The target is a bacterial transferase hexapeptide repeat protein from Faecalibacterium, possibly a single domain of it: MTEVTVDGKSELRIAKKLKMHNGAKIRVRKGGKLEIGKNFGMSNGCVVTAYDHIKIGDNVMLGPNVLIYDQDHDYRAEGGVAAMRFKTAPVVIGNNVWIGANTLILRGTTIGDNSVIGGGQSSKESTRLTA

The starting binder is a helical miniprotein of 86 residues: SPSGGSSAGRARRAIEILEEAVRSMKDPKSFAARMLALMVEQVKKGESRREMAAVVRDMIDFAEFMEDEIPEHVLEDAEEALRLLQ

Predicted complex (target, then binder):
């Protein structure tokens, strides 16, 4: 089943034409902001979770099991795992983008307009993906 | 080179099939047609048949996702192009 969850302090803005297949999830949490342009599509099992700011342009389609996060878990923070500090960095995806199956988009990623990101790739904050 | 291998020939034929499939789209300004065209450009940038095949696999996923907007023959063409690249 699909899921769209926005907690009380968070903001979700979606323009026209959203398509979500089975298992696709959109979550905006803890005051995060998710902005999505027109004609956004999520194939089976995709997850987009925003804790800070994810901005997605127009005509962006995600292949199966694509995961997009603007947060990772920093267990190395002082106070150990009990502190549960979260590092975030914005994710920006431009217009006319296809992201192939099983791709993990990590915090701080920028993908330019008119891009095809091949399946099975992973991006990290220190590695920028542009067309 | 002179080998009996048709690797370069198969790759060229795969690209031709994909270009013809995109040109066959009824509305070239549609999102589906524009994305397929972008994907064909990415196939052409592939440095190996393996890289090209990966993009064509993405095209097949996209065509299946957009089945209401993409004619079945375009999907069939993408599958044929994939066979040529394997």
């Amino acid at each position: 089943m699909t899921e769209v969850t926005v907690d009380g302090k968070s903001e979700l803005r979606i323009a026209k034409k959203l398509k979500m297949h089975n298992g696709a999830k959109i979550r905006v949490r803890k005051g995060g902001k998710l902005e999505i342009g027109k004609n956004f599509g999520m194939s089976n099992g995709c997850v987009v979770t925003a804790y800070d700011h994810i901005k997605i342009g127009d005509n962006v389609m995600l292949g199966p099991n694509v995961l997009i996060y603007d947060q990772d878990h920093d267990y190395r923070a002082e106070g150990g795992v009990a502190a549960m500090r979260f590092k975030t960095a914005p994710v920006v995806i431009g217009n006319n983008v296809w992201i192939g199956a099983n791709t993990l988009i990590l915090r701080g990623t920028t993908i330019g307009d008119n891009s095809v990101i091949g399946g099975g790739q992973s991006s990290k904050e220190s590695t920028r993906l542009t067309a | 080179s002179p080998s009996g291998g048709s690797s370069a020939g198969r790759a060229r034929r795969a690209i031709e099939i994909l270009e013809e499939a995109v040109r066959s789209m009824k509305d070239p300004k549609s999102f589906a047609a524009r994305m397929l065209a972008l994907m064909v450009e990415q196939v052409k940038k592939g440095e190996s048949r393996r890289e090209m095949a990966a993009v064509v696999r993405d095209m097949i996923d996209f065509a299946e996702f957009m089945e209401d907007e993409i004619p079945e023959h375009v999907l069939e063409d993408a599958e044929e192009a994939l066979r040529l690249l394997q």

The site spans neighbouring strands and loops of the target. Binder helix 2 lies along target Asn59, Met61, Asn96, Trp98, Asn114 and Val116, while helix 3 runs across Trp98 and Pro64 toward Lys19 and His21. Every structure and outcome here is computed, with no assay behind it. Each design is compared with the incumbent, the best binder so far.

## Design 1: D58E/F62L/E69R

Binder Asp58 and Phe62, on helix 3, both rest against target Trp98, while Glu69 sits in a loop without steady target contact. In the D58E/F62L/E69R variant, predicted recognition of the target is poorer. No reliable binding pose emerges, and the loss cannot be assigned to any one swap. The starting binder remains the incumbent.

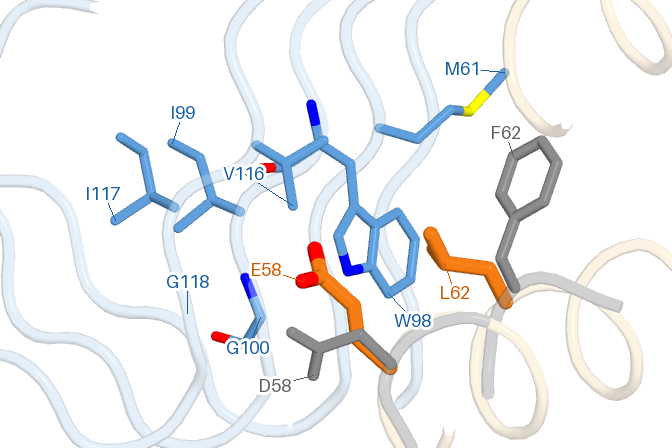
D58E/F62L near target Met61, Trp98 and Val116, overlaid on the earlier pose, with old side chains gray, new ones orange and target residues blue. These views use one predicted model apiece and draw its polar contacts as dashes; the discussion ignores those that don't recur across predictions.

## Design 2: F62D

This swap exchanges binder Phe62, which lies against target Trp98, for aspartate. The variant is predicted to bind far more weakly than the incumbent and is dropped. Its placement on the target is uncertain, but a short, charged side chain is probably a poor partner for the broad indole ring.

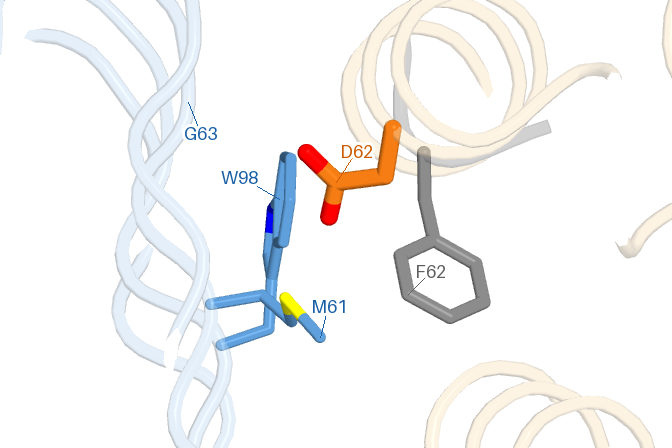
F62D overlaid on the earlier pose, with target Met61, Gly63 and Trp98.

## Design 3: F65W

Binder Phe65, on helix 3, nestles among target Lys19, His21, Gly41, Met42, Ser43 and Met61, and also makes a backbone hydrogen bond with Lys19. Introducing F65W lowers predicted affinity, so phenylalanine stays. The variant finds no dependable pose; the larger ring may not fit this closely surrounded spot.

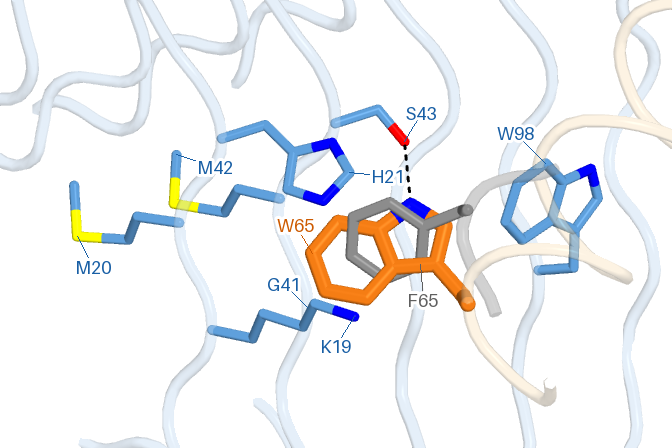
F65W with target Lys19, His21, Gly41, Met42, Ser43 and Trp98.

## Design 4: R34H

Binder Arg34, on helix 2, only grazes target Asn96. With R34H, the binder outperforms the incumbent in the prediction and takes its place. His34 rests on Asn96 and hydrogen-bonds to target Asn114. A compact polar ring seems to suit these amide side chains, and the new bond may explain the gain.

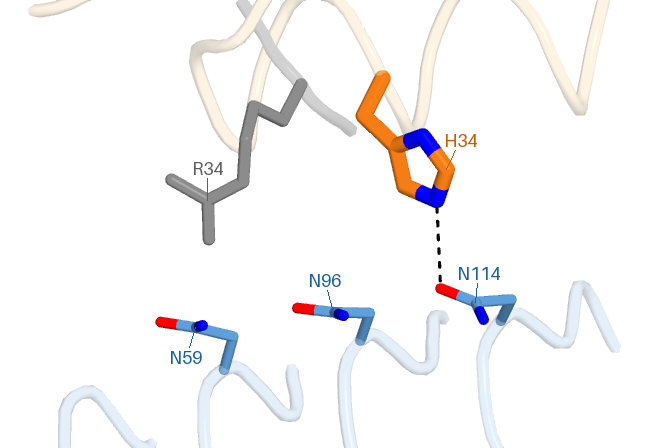
R34H with target Asn59, Asn96 and Asn114.

## Design 5: D58N

In the incumbent, binder Asp58 hydrogen-bonds to the backbone of target Gly119. In the D58N variant, predicted recognition is better, and the swap is carried forward. Asn58 instead bonds to target Trp98 and the Gly118 backbone. Binder Phe65 also reaches Trp98, although Asp61 loses touch with target Pro64. A neutral amide can both donate and accept hydrogen bonds and is easier to bury than a carboxylate, which probably helps here.

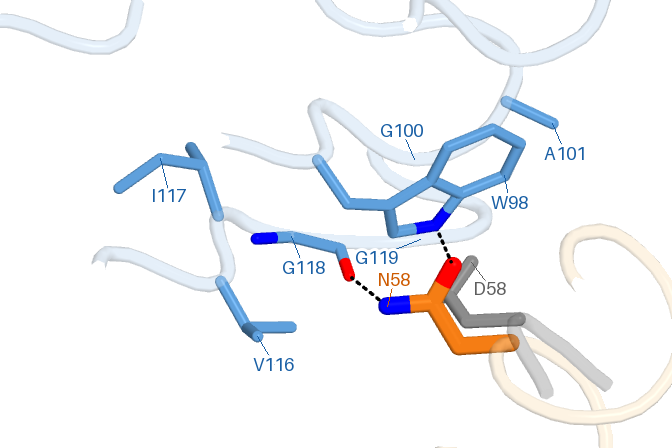
D58N with target Trp98, Gly118 and Gly119.

## Design 6: D61K/F62L/M66F

Binder Asp61 brushes target Trp98 and Ala101, Phe62 lies against Trp98, and Met66, in the loop after helix 3, touches target Met61. Against the incumbent, the D61K/F62L/M66F variant is expected to bind far more weakly and is discarded. It has no reliable pose, so this design cannot separate the charge reversal from the changes in shape.

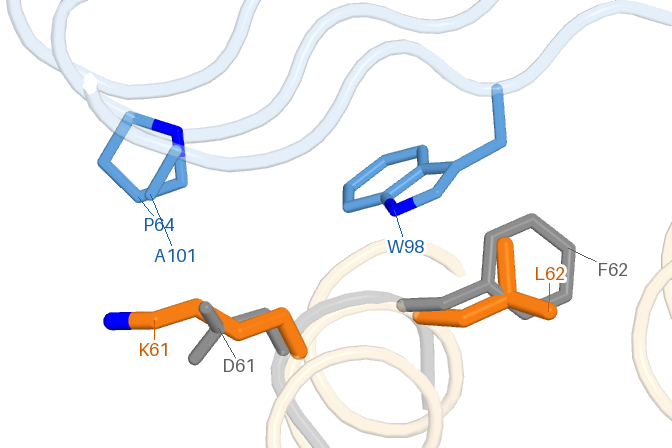
D61K/F62L overlaid on the earlier pose, with target Pro64, Trp98 and Ala101.

## Design 7: F65L

Binder Phe65 now spans the patch from target Lys19 to Trp98. Introducing F65L reduces computed affinity, and the incumbent stands. Leu65 keeps His21, Met61 and Trp98 but loses Gly41, Met42, Ser43 and Lys19, backbone hydrogen bond included. New packing of binder Asn58 on Trp98 does not compensate. With tryptophan also disfavored, the patch appears sized for a phenyl ring.

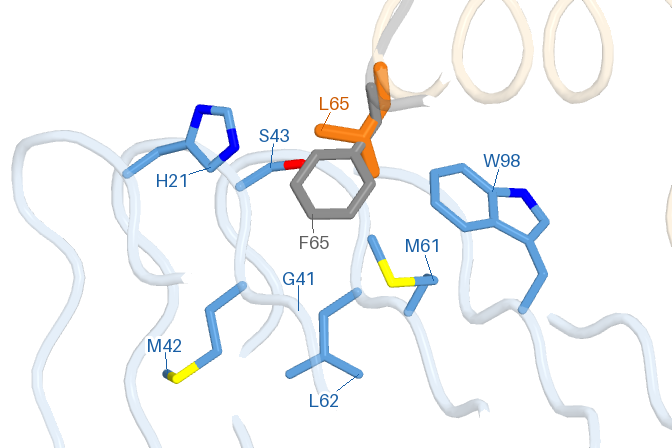
F65L with target His21, Gly41, Met42, Ser43, Met61 and Trp98.

## Design 8: E72P

Binder Glu72, near the start of helix 4, makes no steady contact with the target. With E72P, the binder is predicted to outperform the incumbent and replaces it. Pro72 has no lasting contact either, so the interface offers no explanation. Proline often suits the first turn of a helix and might steady the fold.

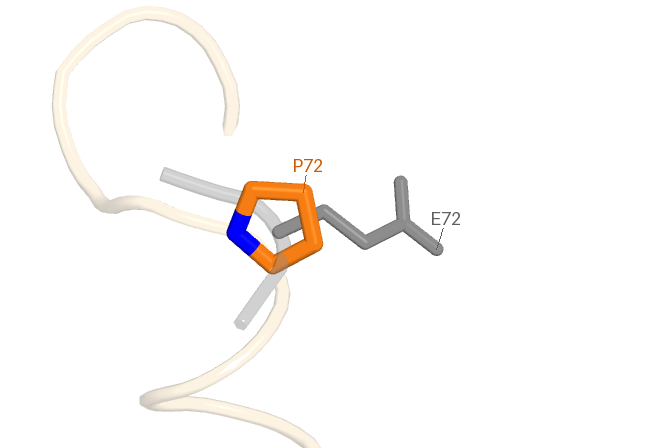
E72P, with no target residue close enough to be drawn.

## Design 9: Q42W

Binder Gln42, on helix 2, leans on target Val116 and hydrogen-bonds to its backbone. In the Q42W variant, predicted recognition is far poorer, so glutamine stays. Trp42 still touches Val116 and reaches target Leu129, but the hydrogen bond is gone. Extra hydrophobic surface apparently cannot replace a polar partner for the strand's backbone.

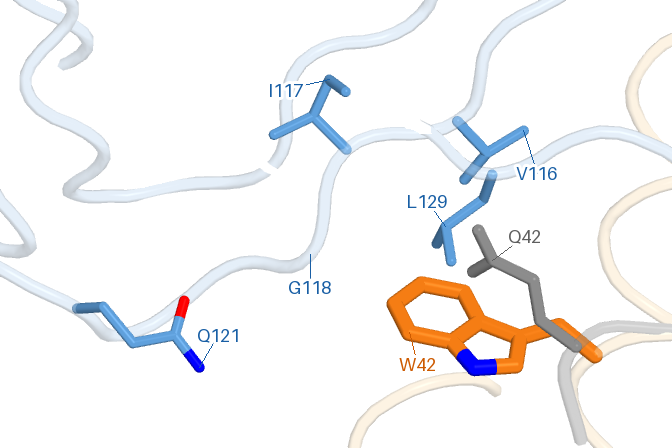
Q42W with target Val116, Gly118, Gln121 and Leu129.

## Design 10: L38M

Binder Leu38, on helix 2, sits against target Asn114 and Val116. The L38M variant is modelled as a weaker binder than the incumbent and is set aside. Met38 keeps both neighbours and adds Ser115, so lost contacts are not the explanation. Its more flexible chain may cost more to hold in place.

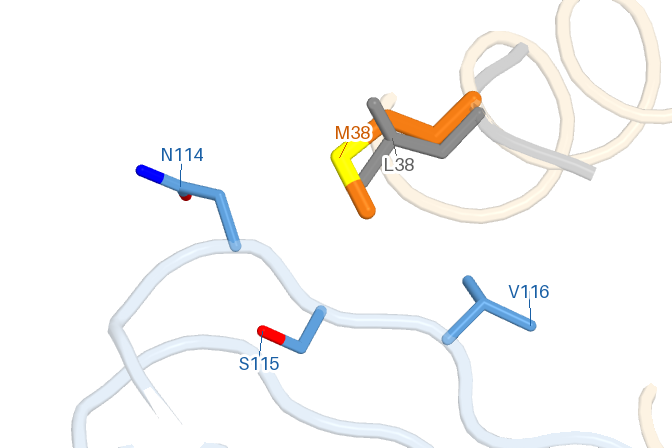
L38M with target Asn114, Ser115 and Val116.

## Design 11: F31Y/H34R/F62L

Binder Phe31, on helix 2, covers target Asn59, Met61 and Asn96; His34 bonds to Asn114; and Phe62 lies against Trp98. Introducing F31Y/H34R/F62L raises predicted affinity, and all three swaps enter the incumbent.

Tyr31 keeps the old packing, adds target Val97 and hydrogen-bonds to its backbone. The restored Arg34 now bonds to Asn114, as histidine did, and Leu62 stays on Trp98. Elsewhere, binder Leu38 trades Asn114 for Ser115, and Ala54 meets target Gly120. The tyrosine hydroxyl is a plausible contributor, but this design alone cannot apportion the credit.

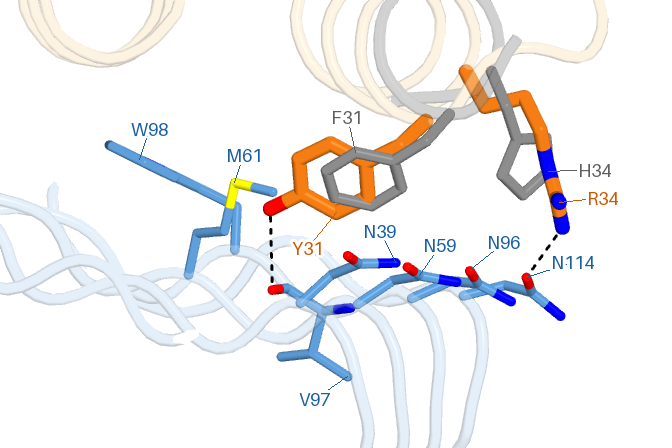
F31Y/H34R with target Asn59, Met61, Asn96, Val97 and Asn114.

## Design 12: A78L

Binder Ala78 lies on helix 4, without steady target contact. With A78L, the binder underperforms the incumbent in the prediction, and alanine is kept. Leu78 makes no steady contact either, yet binder Met35, Leu38 and Met39 lose target Val97, Ser115 and Trp98, respectively. The added bulk may shift helix 2 from within the binder.

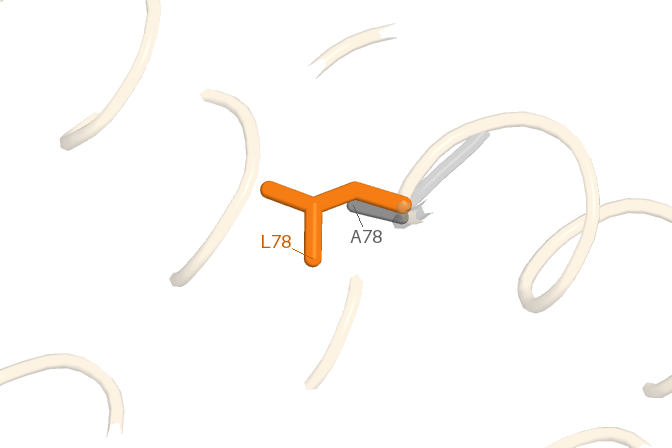
A78L, with no target residue near enough to show.

## Design 13: S3R

Binder Ser3 is in the N-terminal loop and has no lasting contact with the target. In the S3R variant, predicted recognition is essentially intact, and the incumbent is retained. Arg3 finds no steady partner, which probably explains why the added charge matters so little.

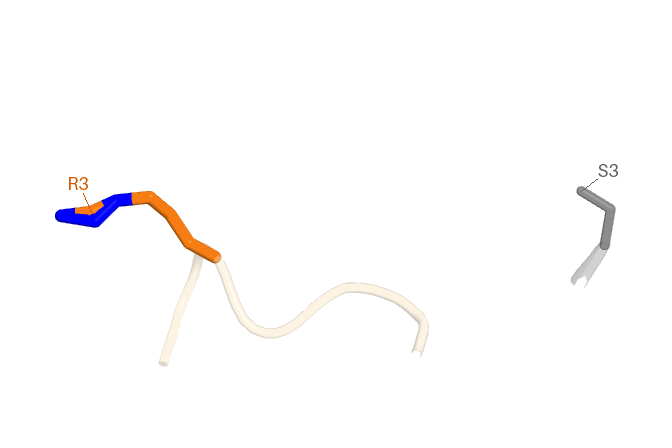
S3R with the old binder overlaid on the new pose and no target residue in drawing range.

## Design 14: M35F/L38F/L62F

On helix 2, binder Met35 fits against target Asn96, Val97, Trp98 and Val116, and Leu38 against Ser115 and Val116; on helix 3, Leu62 touches Trp98. The M35F/L38F/L62F variant is predicted to bind far more weakly than the incumbent and is dropped. No trustworthy pose results. Together, the rigid rings may crowd the centre of the interface.

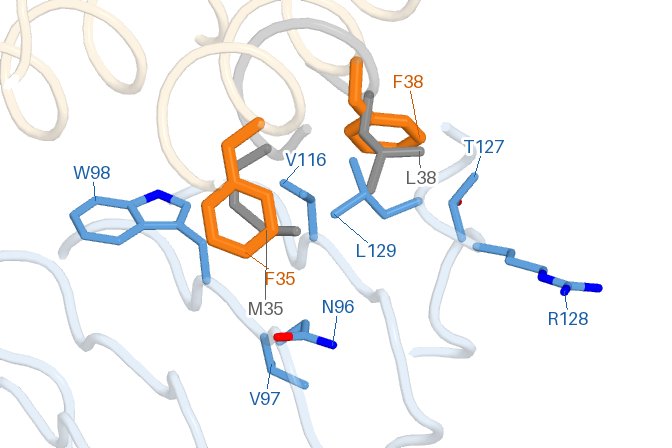
M35F/L38F with target Asn96, Val97, Trp98, Val116 and Leu129.

## Design 15: H73N

Binder His73, on helix 4, has no steady partner on the target. Introducing H73N keeps predicted affinity about level, so the incumbent stands. Asn73 also stays off the interface. Binder Ala54 loses target Gly120, which suggests that this peripheral contact counts for little.

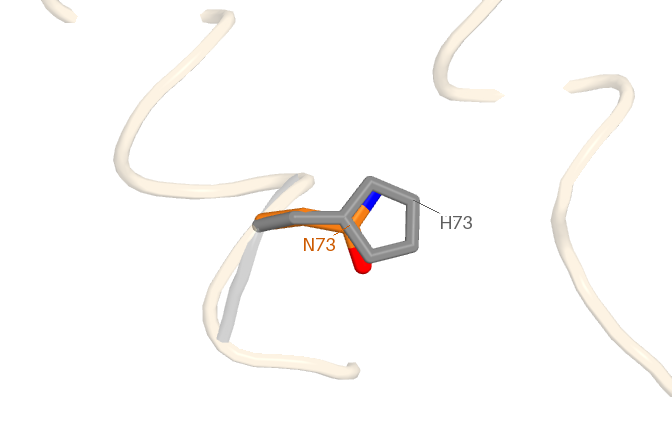
H73N, with no target residue close enough to appear.

## Design 16: M35V

Binder Met35 reaches from target Asn96, Val97 and Trp98 across to Val116. With M35V, the binder falls far below the incumbent in the prediction, and methionine stays. Val35 touches only Trp98, and binder Leu38 loses target Ser115. Valine is probably too short to bridge the strands, and its branching near the backbone is less suited to a helix.

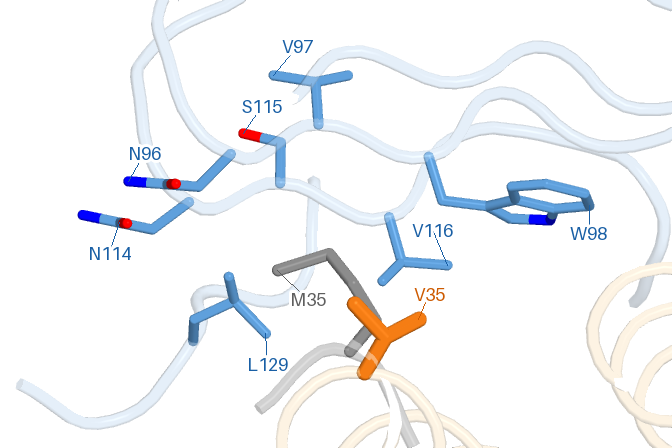
M35V with target Asn96, Val97, Trp98 and Val116.

## Design 17: L62F

Binder Leu62 rests on target Trp98, and this swap restores the starting phenylalanine. In the L62F variant, predicted recognition is poorer, so leucine is kept. Phe62 still touches Trp98, and binder Val55 gains a backbone-to-backbone hydrogen bond with target Gly119, but Met35 loses Trp98 and Ala54 loses Gly120. The ring may displace neighbouring packing. This suggests that F62L contributes to the gain in design 11, although it also appears in the weaker combinations of designs 1 and 6.

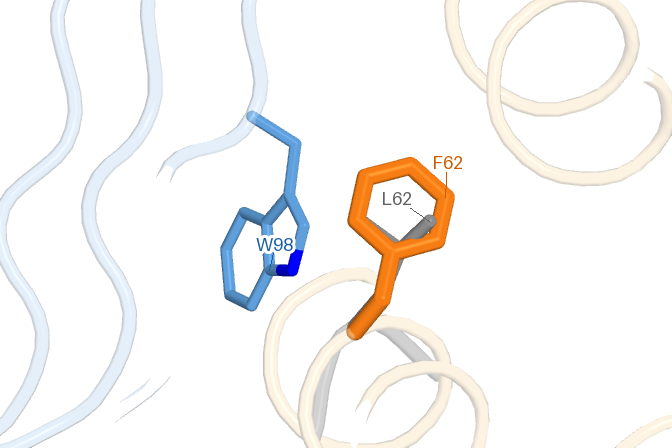
L62F beside target Trp98.

## Design 18: D61K

Binder Asp61, on helix 3, is back against target Pro64 in the incumbent. The D61K variant is expected to bind far more weakly and is discarded. Lys61 merely skims target Trp98 and Ala101, while binder Leu38 loses Ser115 and Phe65 loses Met42. A long, positive side chain may unsettle the docking, though the contacts reveal no specific charge clash. This swap could also account for much of the loss in design 6.

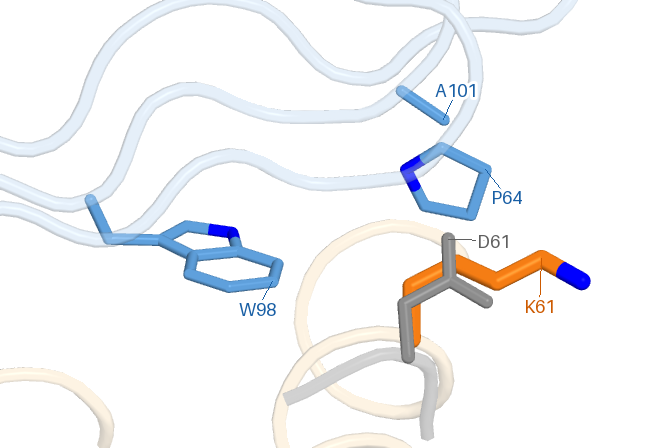
D61K with target Pro64, Trp98 and Ala101.

## What this target wants

The best binder overall is design 11, which differs from the start by F31Y/D58N/F62L/E72P: SPSGGSSAGRARRAIEILEEAVRSMKDPKSYAARMLALMVEQVKKGESRREMAAVVRNMIDLAEFMEDEIPPHVLEDAEEALRLLQ

It is predicted to bind far better than the starting binder, with a confidently modelled interface.

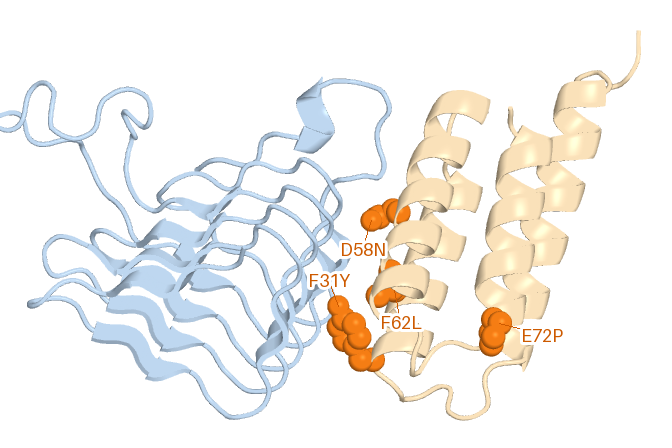
The final complex, with the target pale blue, the binder pale orange and side chains that differ from the start as orange spheres.

The predictions favor closely fitted hydrophobic side chains around target Trp98 and Val116: a long, flexible methionine at binder position 35 and leucines at 38 and 62. Binder Met39 and Met66 add packing, though neither is tested alone. At 65, phenylalanine is preferred over both smaller and larger alternatives for the patch around target His21 and Met61.

Around this core, the models favor polar groups that meet the target's backbone: binder Gln42 with Val116, Asn58 with Gly118, and possibly Tyr31 with Val97, whose benefit is never isolated. At binder position 34, either histidine or arginine can bond to target Asn114, depending on the surrounding design. Aspartate is preferred to lysine at 61.

The predictions argue against a negative charge at 62, a short side chain at 35, tryptophan at 42 and added aromatic bulk in the core. Away from the interface, the swaps at 3 and 73 make little difference, but proline at 72 and alanine at 78 are favored, probably through the binder's own fold.